User: What is the target?

Expert: It is the protein sleepless from the northern krill, Meganyctiphanes norvegica. The site considered here spans several strands and their neighboring loops.

User: The binder is a 73-residue minibinder, and these are the sequences.

Target: MKLLLAVVVLVALMGQGKSLQCYYCTNNPISVGIPQDPNCGNTDYSTEDPSFIEEWSGFDGCLTRVYSDGKVERDGAFGNFDDGECDVGMFESTECFCHGDLCNIDLCEGCDA

Starting binder: QRRLRRKYRRVIRSYPRFVYRLRKLAQDKDGDKEIEKFVKEFLKFVKRVTPDDPDFYKEMKKKVKELLKELRQ

Predicted complex (target, then binder):
Amino acid sequence: MKLLLAVVVLVALMGQGKSLQCYYCTNNPISVGIPQDPNCGNTDYSTEDPSFIEEWSGFDGCLTRVYSDGKVERDGAFGNFDDGECDVGMFESTECFCHGDLCNIDLCEGCDA
Amino acid sequence: QRRLRRKYRRVIRSYPRFVYRLRKLAQDKDGDKEIEKFVKEFLKFVKRVTPDDPDFYKEMKKKVKELLKELRQ
């Protein structure tokens, strides 16, 4: 019984080991529910501040959202998408997707389709 | 066929992110105004990307109304 429980916990932890880290910030003052970082729109964005990193097993990837005024949001992403895929988002934004920890570093500049 | 799947996929993919953010806003005592704004923008997005399917818009609006009832409980 103890061995079986340990195996179940390890399998559950191995599933949880697919948690994905995404940058998690915005420089858009009208955004709510996501932390403000004035540097979030930087072309070479990088931070080790845990306030601007969200890790969750529910993320399927990461995204960058660029609003029509050039403001930026970085967030976790859900669903199926290809690396670098672009899409239309809320608030007349463009979204681009990626897979991998902290992969959401670009500004969707290839998205003009 | 891909175009038809893409527009519905846009909404379906955006919905769990919308729910995630909405639940975070609902935990904030001052979040009601921002919830209303966020809901309006989501439904506007649904109408914009599926303009040829008013029944889908109505179903999404119904789902959002049910979610708002749950959050206010």
């Amino acid at each position: 019984m103890k061995l079986l429980l340990a195996v179940v916990v390890l399998v559950a932890l191995m599933g949880q080991g697919k948690s994905l880290q995404c940058y998690y910030c915005t420089n858009n003052p009208i955004s709510v529910g996501i932390p403000q970082d004035p540097n979030c729109g930087n072309t070479d964005y990088s931070t080790e501040d845990p306030s601007f990193i969200e890790e969750w097993s529910g993320f399927d990837g990461c995204l960058t959202r660029v609003y029509s005024d050039g403001k930026v949001e970085r967030d976790g992403a859900f669903g199926n998408f290809d690396d670098g895929e672009c899409d239309v988002g809320m608030f007349e934004s463009t979204e681009c997707f990626c897979h991998g920890d902290l992969c959401n570093i670009d500004l969707c500049e290839g998205c003009d389709a | 066929q891909r175009r038809l799947r893409r527009k519905y996929r846009r909404v379906i993919r955006s919905y769990p992110r919308f729910v995630y953010r909405l639940r975070k806003l609902a935990q904030d005592k001052d979040g009601d105004k921002e919830i209303e704004k966020f809901v309006k923008e989501f439904l506007k997005f649904v109408k914009r990307v599926t303009p040829d399917d008013p029944d889908f818009y109505k179903e999404m609006k119904k789902k959002v109304k049910e979610l708002l009832k749950e959050l206010r409980q």

How much is known about the pair?

Expert: All structures and binding effects here are estimated by computer, and none has been checked by experiment. The starting design has no reliable modeled position on the target.

User: Are R9K and Y20N, in the binder's first helix, harmful or helpful together?

Expert: Harmful, the prediction suggests. One mutation keeps a positive charge and the other replaces an aromatic ring with a small amide. Neither design docks convincingly, so contacts cannot explain the drop.

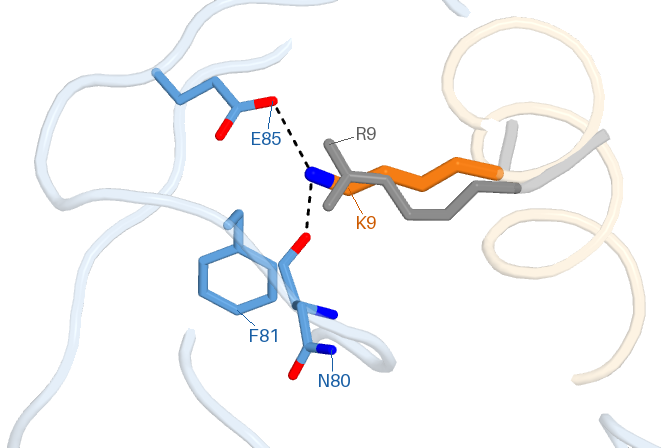
R9K near target N80, F81 and E85, with the old binder overlaid on the new pose, the old side chain gray, the new one orange and target residues blue. Throughout, dashed lines are the polar contacts of just the one model drawn; the text goes by what most predictions agree on, which may be fewer bonds.

User: Is R10K with R17K a gain or a loss?

Expert: Seemingly a predicted loss. Both first-helix positions stay positive, and there is still no dependable pose to interpret. The starting design remains the reference.

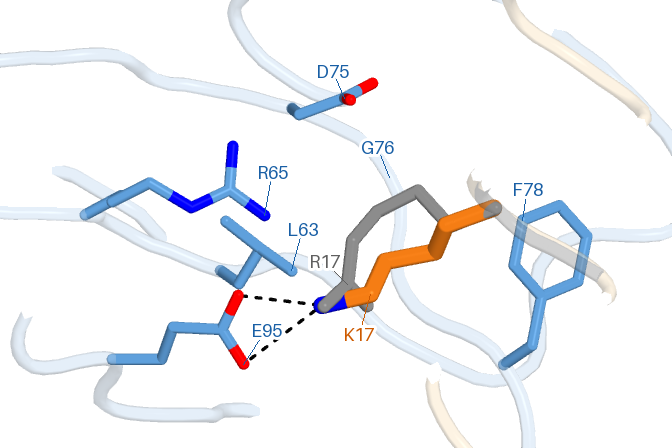
R17K with target L63, R65, D75, F78 and E95.

User: Does Y20H with D28M make a stronger or weaker binder than the start?

Expert: A far stronger one, as modeled. A defined pose appears, with binder H20 against target W56 and binder M28, in a loop, against target V32. Ring-to-ring packing and a greasy side chain in place of a charge both plausibly help, though their shares are unknown. Both mutations carry forward.

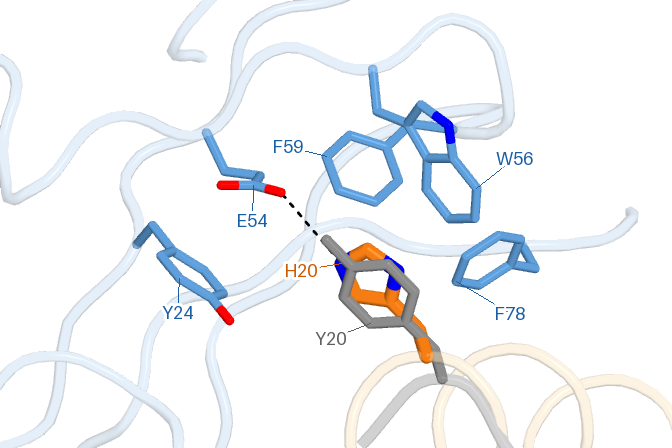
Y20H with target Y24, E54, W56, F59 and F78.

User: If E34A and F38Y, in the second helix, were the only differences from the best design so far, would binding stay the same?

Expert: No, it is predicted to increase, and both are kept. Binder Y38 rests on target F91 as phenylalanine did, and adds a hydrogen bond to the backbone of target V32. Binder A34 still touches that valine, now without an acid beside a nonpolar group. Either change could contribute.

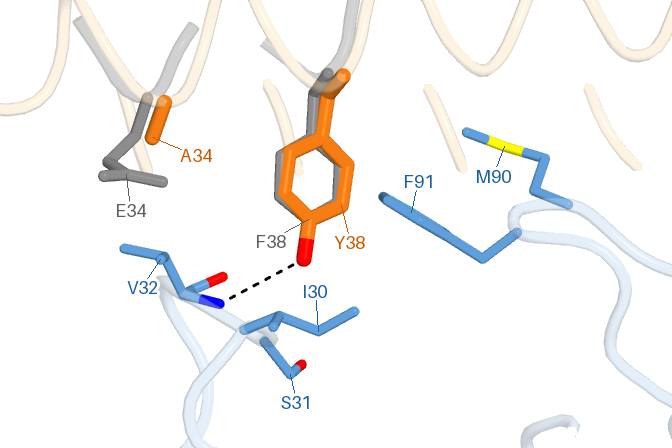
F38Y and E34A with target I30, S31, V32, M90 and F91.

User: Where does Y38F with F42V stand relative to the best design so far?

Expert: Far behind in the prediction, with no trustworthy pose left. Binder position 38 gives up the hydroxyl that bonded to target V32, and position 42 loses the ring that lay on target M90. An earlier design docked with F38, so the smaller V42 probably shares the blame.

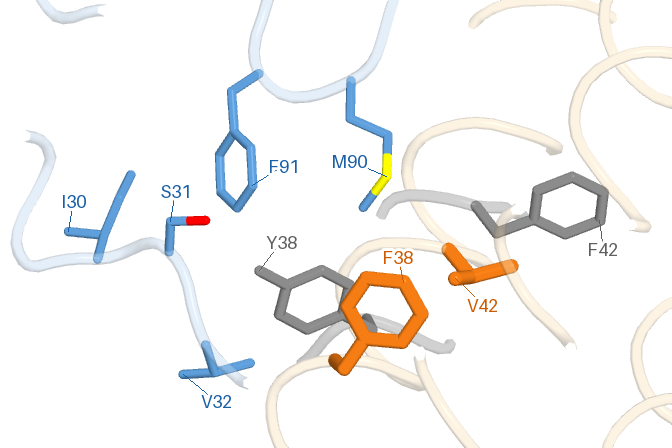
Y38F and F42V with target I30, S31, V32, M90 and F91.

User: Are R21H and E41H harmful or helpful?

Expert: Harmful, according to the model. Binder R21, in the first helix, forms salt bridges with target E73 and D75 while gripping the target loop from S31 to I34. Histidine keeps only the V32 backbone bond and the I34 contact, presumably being too short and too weakly charged for the rest. Binder position 41, in the second helix, touches target F91 either way.

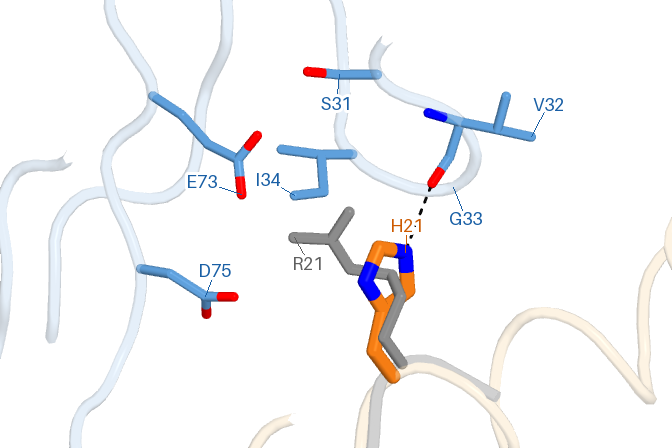
R21H with target S31, V32, I34, E73 and D75.

User: Is R13F with E41M a gain or a loss?

Expert: Seemingly a large loss in computed binding. From the first helix, binder R13 pairs with target E85 and D87, bonds to the N80 backbone and leans on F97. Phenylalanine trades all that for packing on target F78 and G79, while binder M41 stays on target F91. Abandoning the two acids is the likeliest cost.

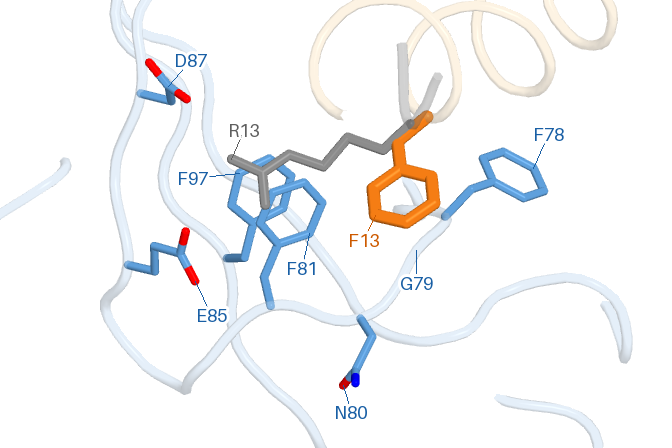
R13F with target F78, G79, N80, E85, D87 and F97.

User: Does R17Q with Y38N make a stronger or weaker binder?

Expert: A weaker one, by prediction. Binder Q17 gives up a salt bridge with target E95 but gains hydrogen bonds to target R65, D75 and G76. Binder N38, however, loses the bond to target V32 and only grazes M90 and F91. Binder R21 and K37 also lose hydrogen bonds to the loop around target V32, suggesting that the tyrosine helps organize this area.

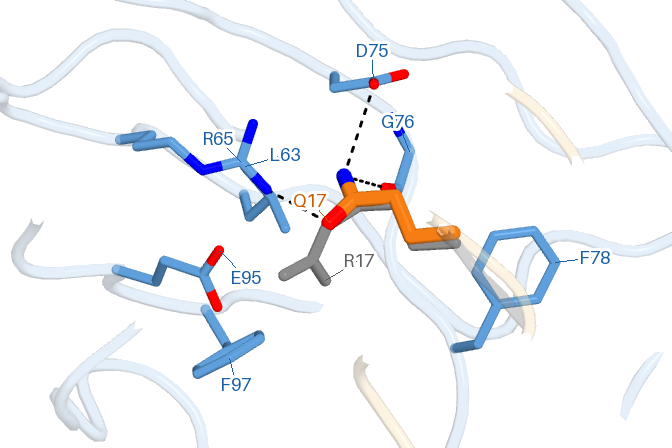
R17Q with target L63, R65, D75, G76, F78 and E95.

User: If R10N and R17G were the only differences, would binding stay the same?

Expert: No, it is expected to increase, and both are adopted. Binder N10 exchanges a salt bridge with target D87 for hydrogen bonds to D87 and the V88 backbone. Binder G17 scarcely reaches target F78 and loses the E95 salt bridge, but no longer holds a positive charge near target R65. That relief may help, although binder R21 now sits near the same charge and neither mutation is tested alone.

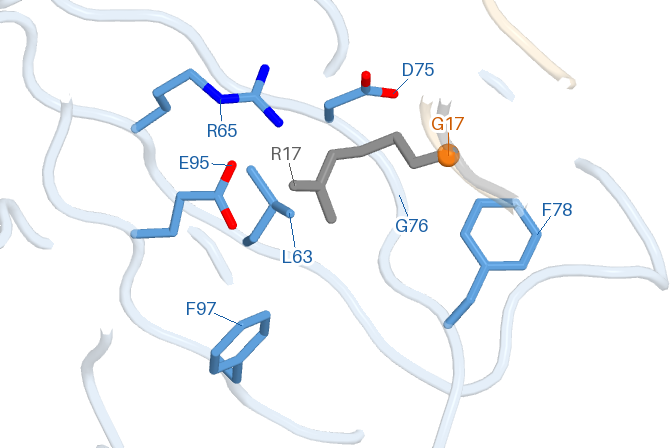
R17G with target L63, R65, D75, F78 and E95.

User: Where does S14K with F42S stand?

Expert: Far behind the best design so far, as computed. Binder S14, in the first helix, hardly meets the target, whereas lysine gains a salt bridge with target E95 and a bond to the V88 backbone. Serine at 42 still touches target M90 but offers little nonpolar surface, and binder F18 loses that methionine too. Poorer packing there may outweigh the new bonds.

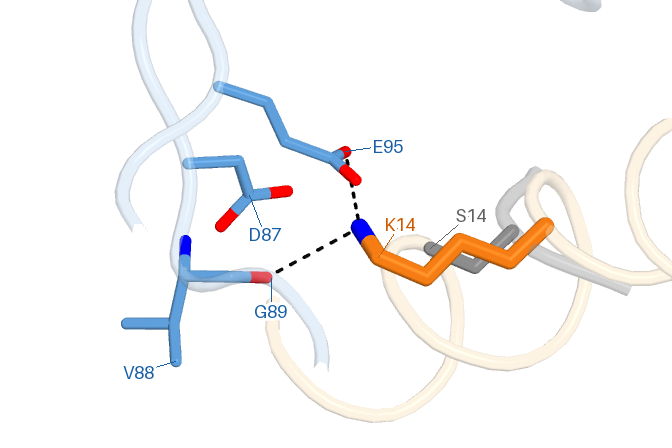
S14K with target D87, V88, G89 and E95.

User: Are A34P and T50L harmful or helpful?

Expert: Helpful, the model indicates, so both stay. Binder P34 touches target V32 as alanine did, and loop position 50 has no lasting target contact in either form. Binder R21 and Y38 even lose hydrogen bonds to target S31, so contacts do not explain the gain. Proline may steady the start of the second helix.

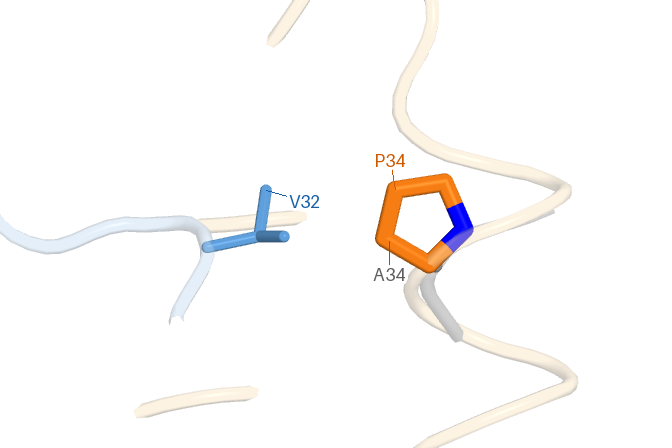
A34P with target V32.

User: Is M28N with E41Y a gain or a loss?

Expert: Seemingly a heavy predicted loss. Binder Y41 meets target F91 as glutamate did, but polar N28 leaves target V32, where methionine had packed. Binder P34 also leaves the valine, while L25 and Y38 pick up contacts nearby. A less snug fit around the valine is plausible, though the bulkier tyrosine may matter too.

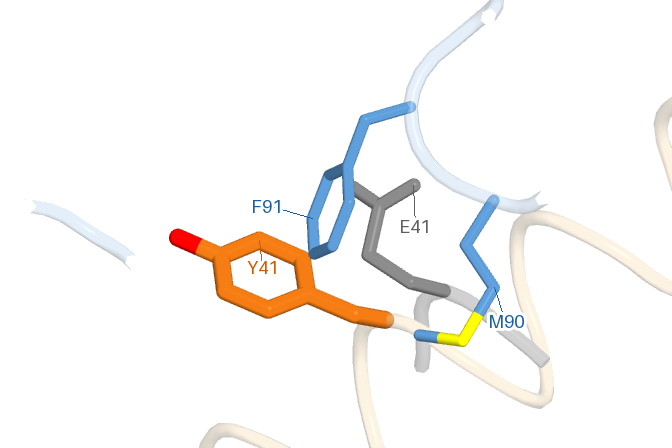
E41Y with target M90 and F91.

User: Does Y38M with E41V make a stronger or weaker binder?

Expert: A much weaker one, as modeled. Binder M38 packs on target V32 and M90, but loses the F91 contact and the backbone hydrogen bond. Binder V41 stays on target F91, while binder F18 and M28 lose their packing partners. Greasiness alone appears not to replace tyrosine, though V41 may contribute to the drop.

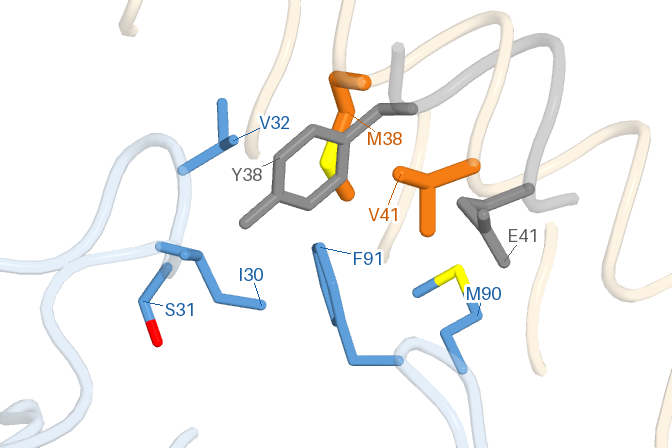
Y38M and E41V with target I30, S31, V32, M90 and F91.

User: If R21V and Y38M were the only differences, would binding stay the same?

Expert: No, it is predicted to fall sharply, and no credible pose remains. Both side chains that hydrogen-bonded to the target V32 backbone are gone, and valine cannot pair with target E73 or D75. The previous design still docked with M38, which points to binder R21 as an anchor.

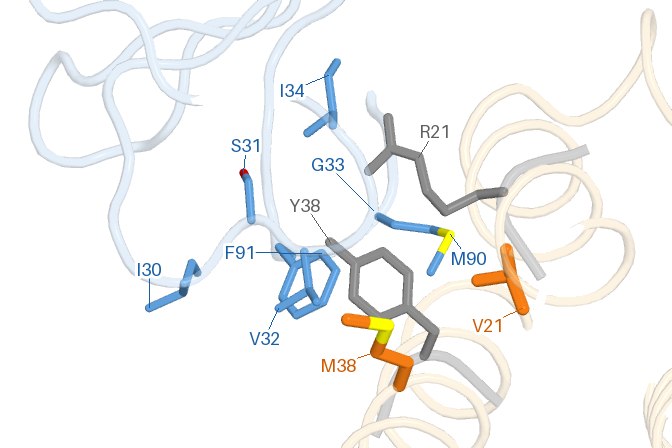
R21V and Y38M overlaid on the earlier design's pose, with target S31, V32, I34, M90 and F91.

User: Where does R48K with K69A stand?

Expert: About level with the best design so far in the prediction, so neither is kept. In the second helix, binder K48 forms a salt bridge with target E92, which arginine packed against. Binder position 69, in the third helix, makes no consistent target contact before or after.

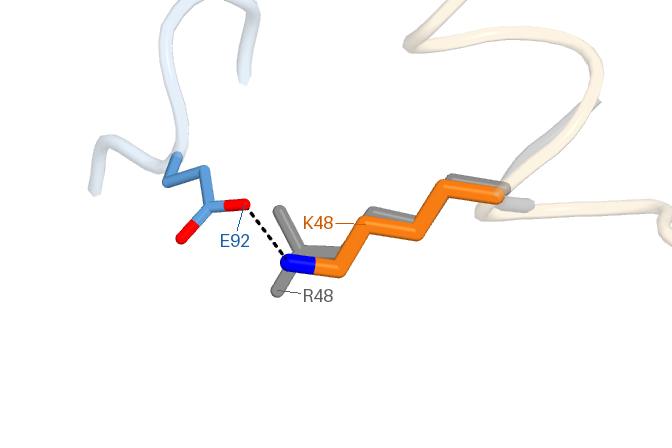
R48K with target E92.

User: Are S14T and K37M harmful or helpful?

Expert: Helpful by the computed estimate, and both carry forward. Binder T14 reaches target M90, where serine had no stable contact. In the second helix, binder M37 trades lysine's bond to the target I30 backbone for packing on I30 and F91. Both add nonpolar contact, a likely benefit, and binder R21 and Y38 regain their bonds to target S31.

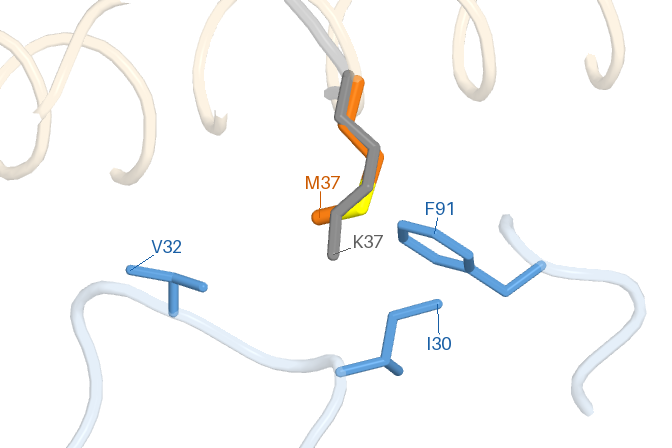
K37M with target I30, V32 and F91.

User: Is R48K with V49L a gain or a loss?

Expert: Seemingly neither; the prediction is a wash, and the pair is not kept. Binder K48 preserves the salt bridge with target E92. Next to it, L49 packs on target V88, which valine only brushed, without evident benefit.

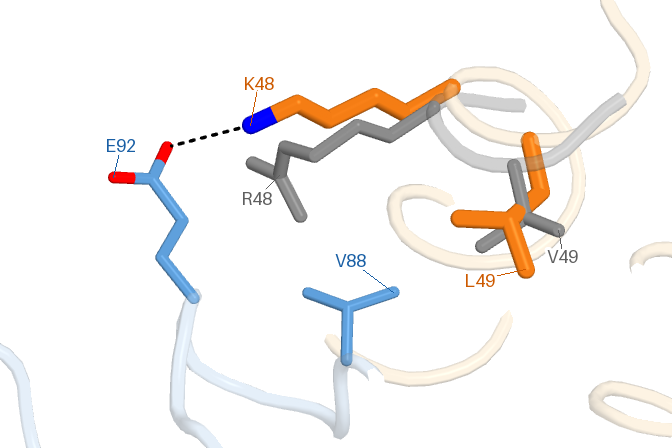
R48K and V49L with target V88 and E92.

User: Which design is best overall?

Expert: The one carrying R10N, S14T, R17G, Y20H, D28M, E34P, K37M, F38Y and T50L. It has a confidently modeled interface and is predicted to bind far better than the start.

Final binder: QRRLRRKYRNVIRTYPGFVHRLRKLAQMKDGDKPIEMYVKEFLKFVKRVLPDDPDFYKEMKKKVKELLKELRQ

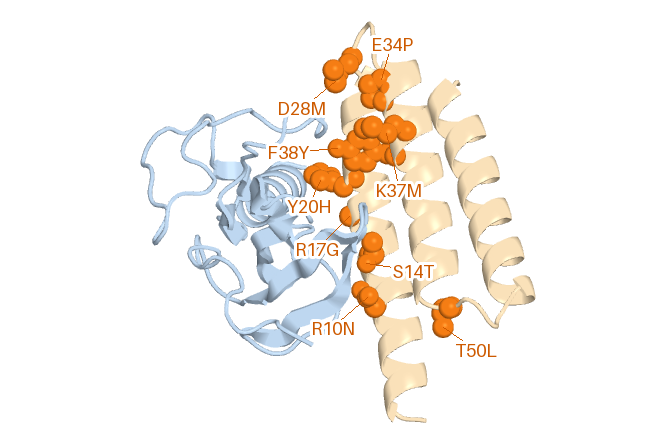
The final complex, with the target pale blue, the binder pale orange and side chains that differ from the start as orange spheres.

User: What does this target want from a binder?

Expert: The predictions favor arginines at binder positions 13 and 21, serving the target's acidic pairs E85/D87 and E73/D75. Binder N10 adds hydrogen bonds at target D87 and V88, H20 lies on target W56 and F78, and position 48 accepts either arginine or lysine opposite target E92.

They also favor nonpolar cover: binder L25, M28 and P34 on target V32, binder M37 on target I30 and F91, and binder T14, F18, F42 and F45 around target M90. Tyrosine suits binder position 38, combining ring packing with a backbone hydrogen bond.

They disfavor replacing R13, R21 or Y38, shrinking F42, or making position 28 polar. Binder position 17 needs no side chain, and every design replacing E41 falls behind. Because mutations come in pairs, each single-position preference remains an inference.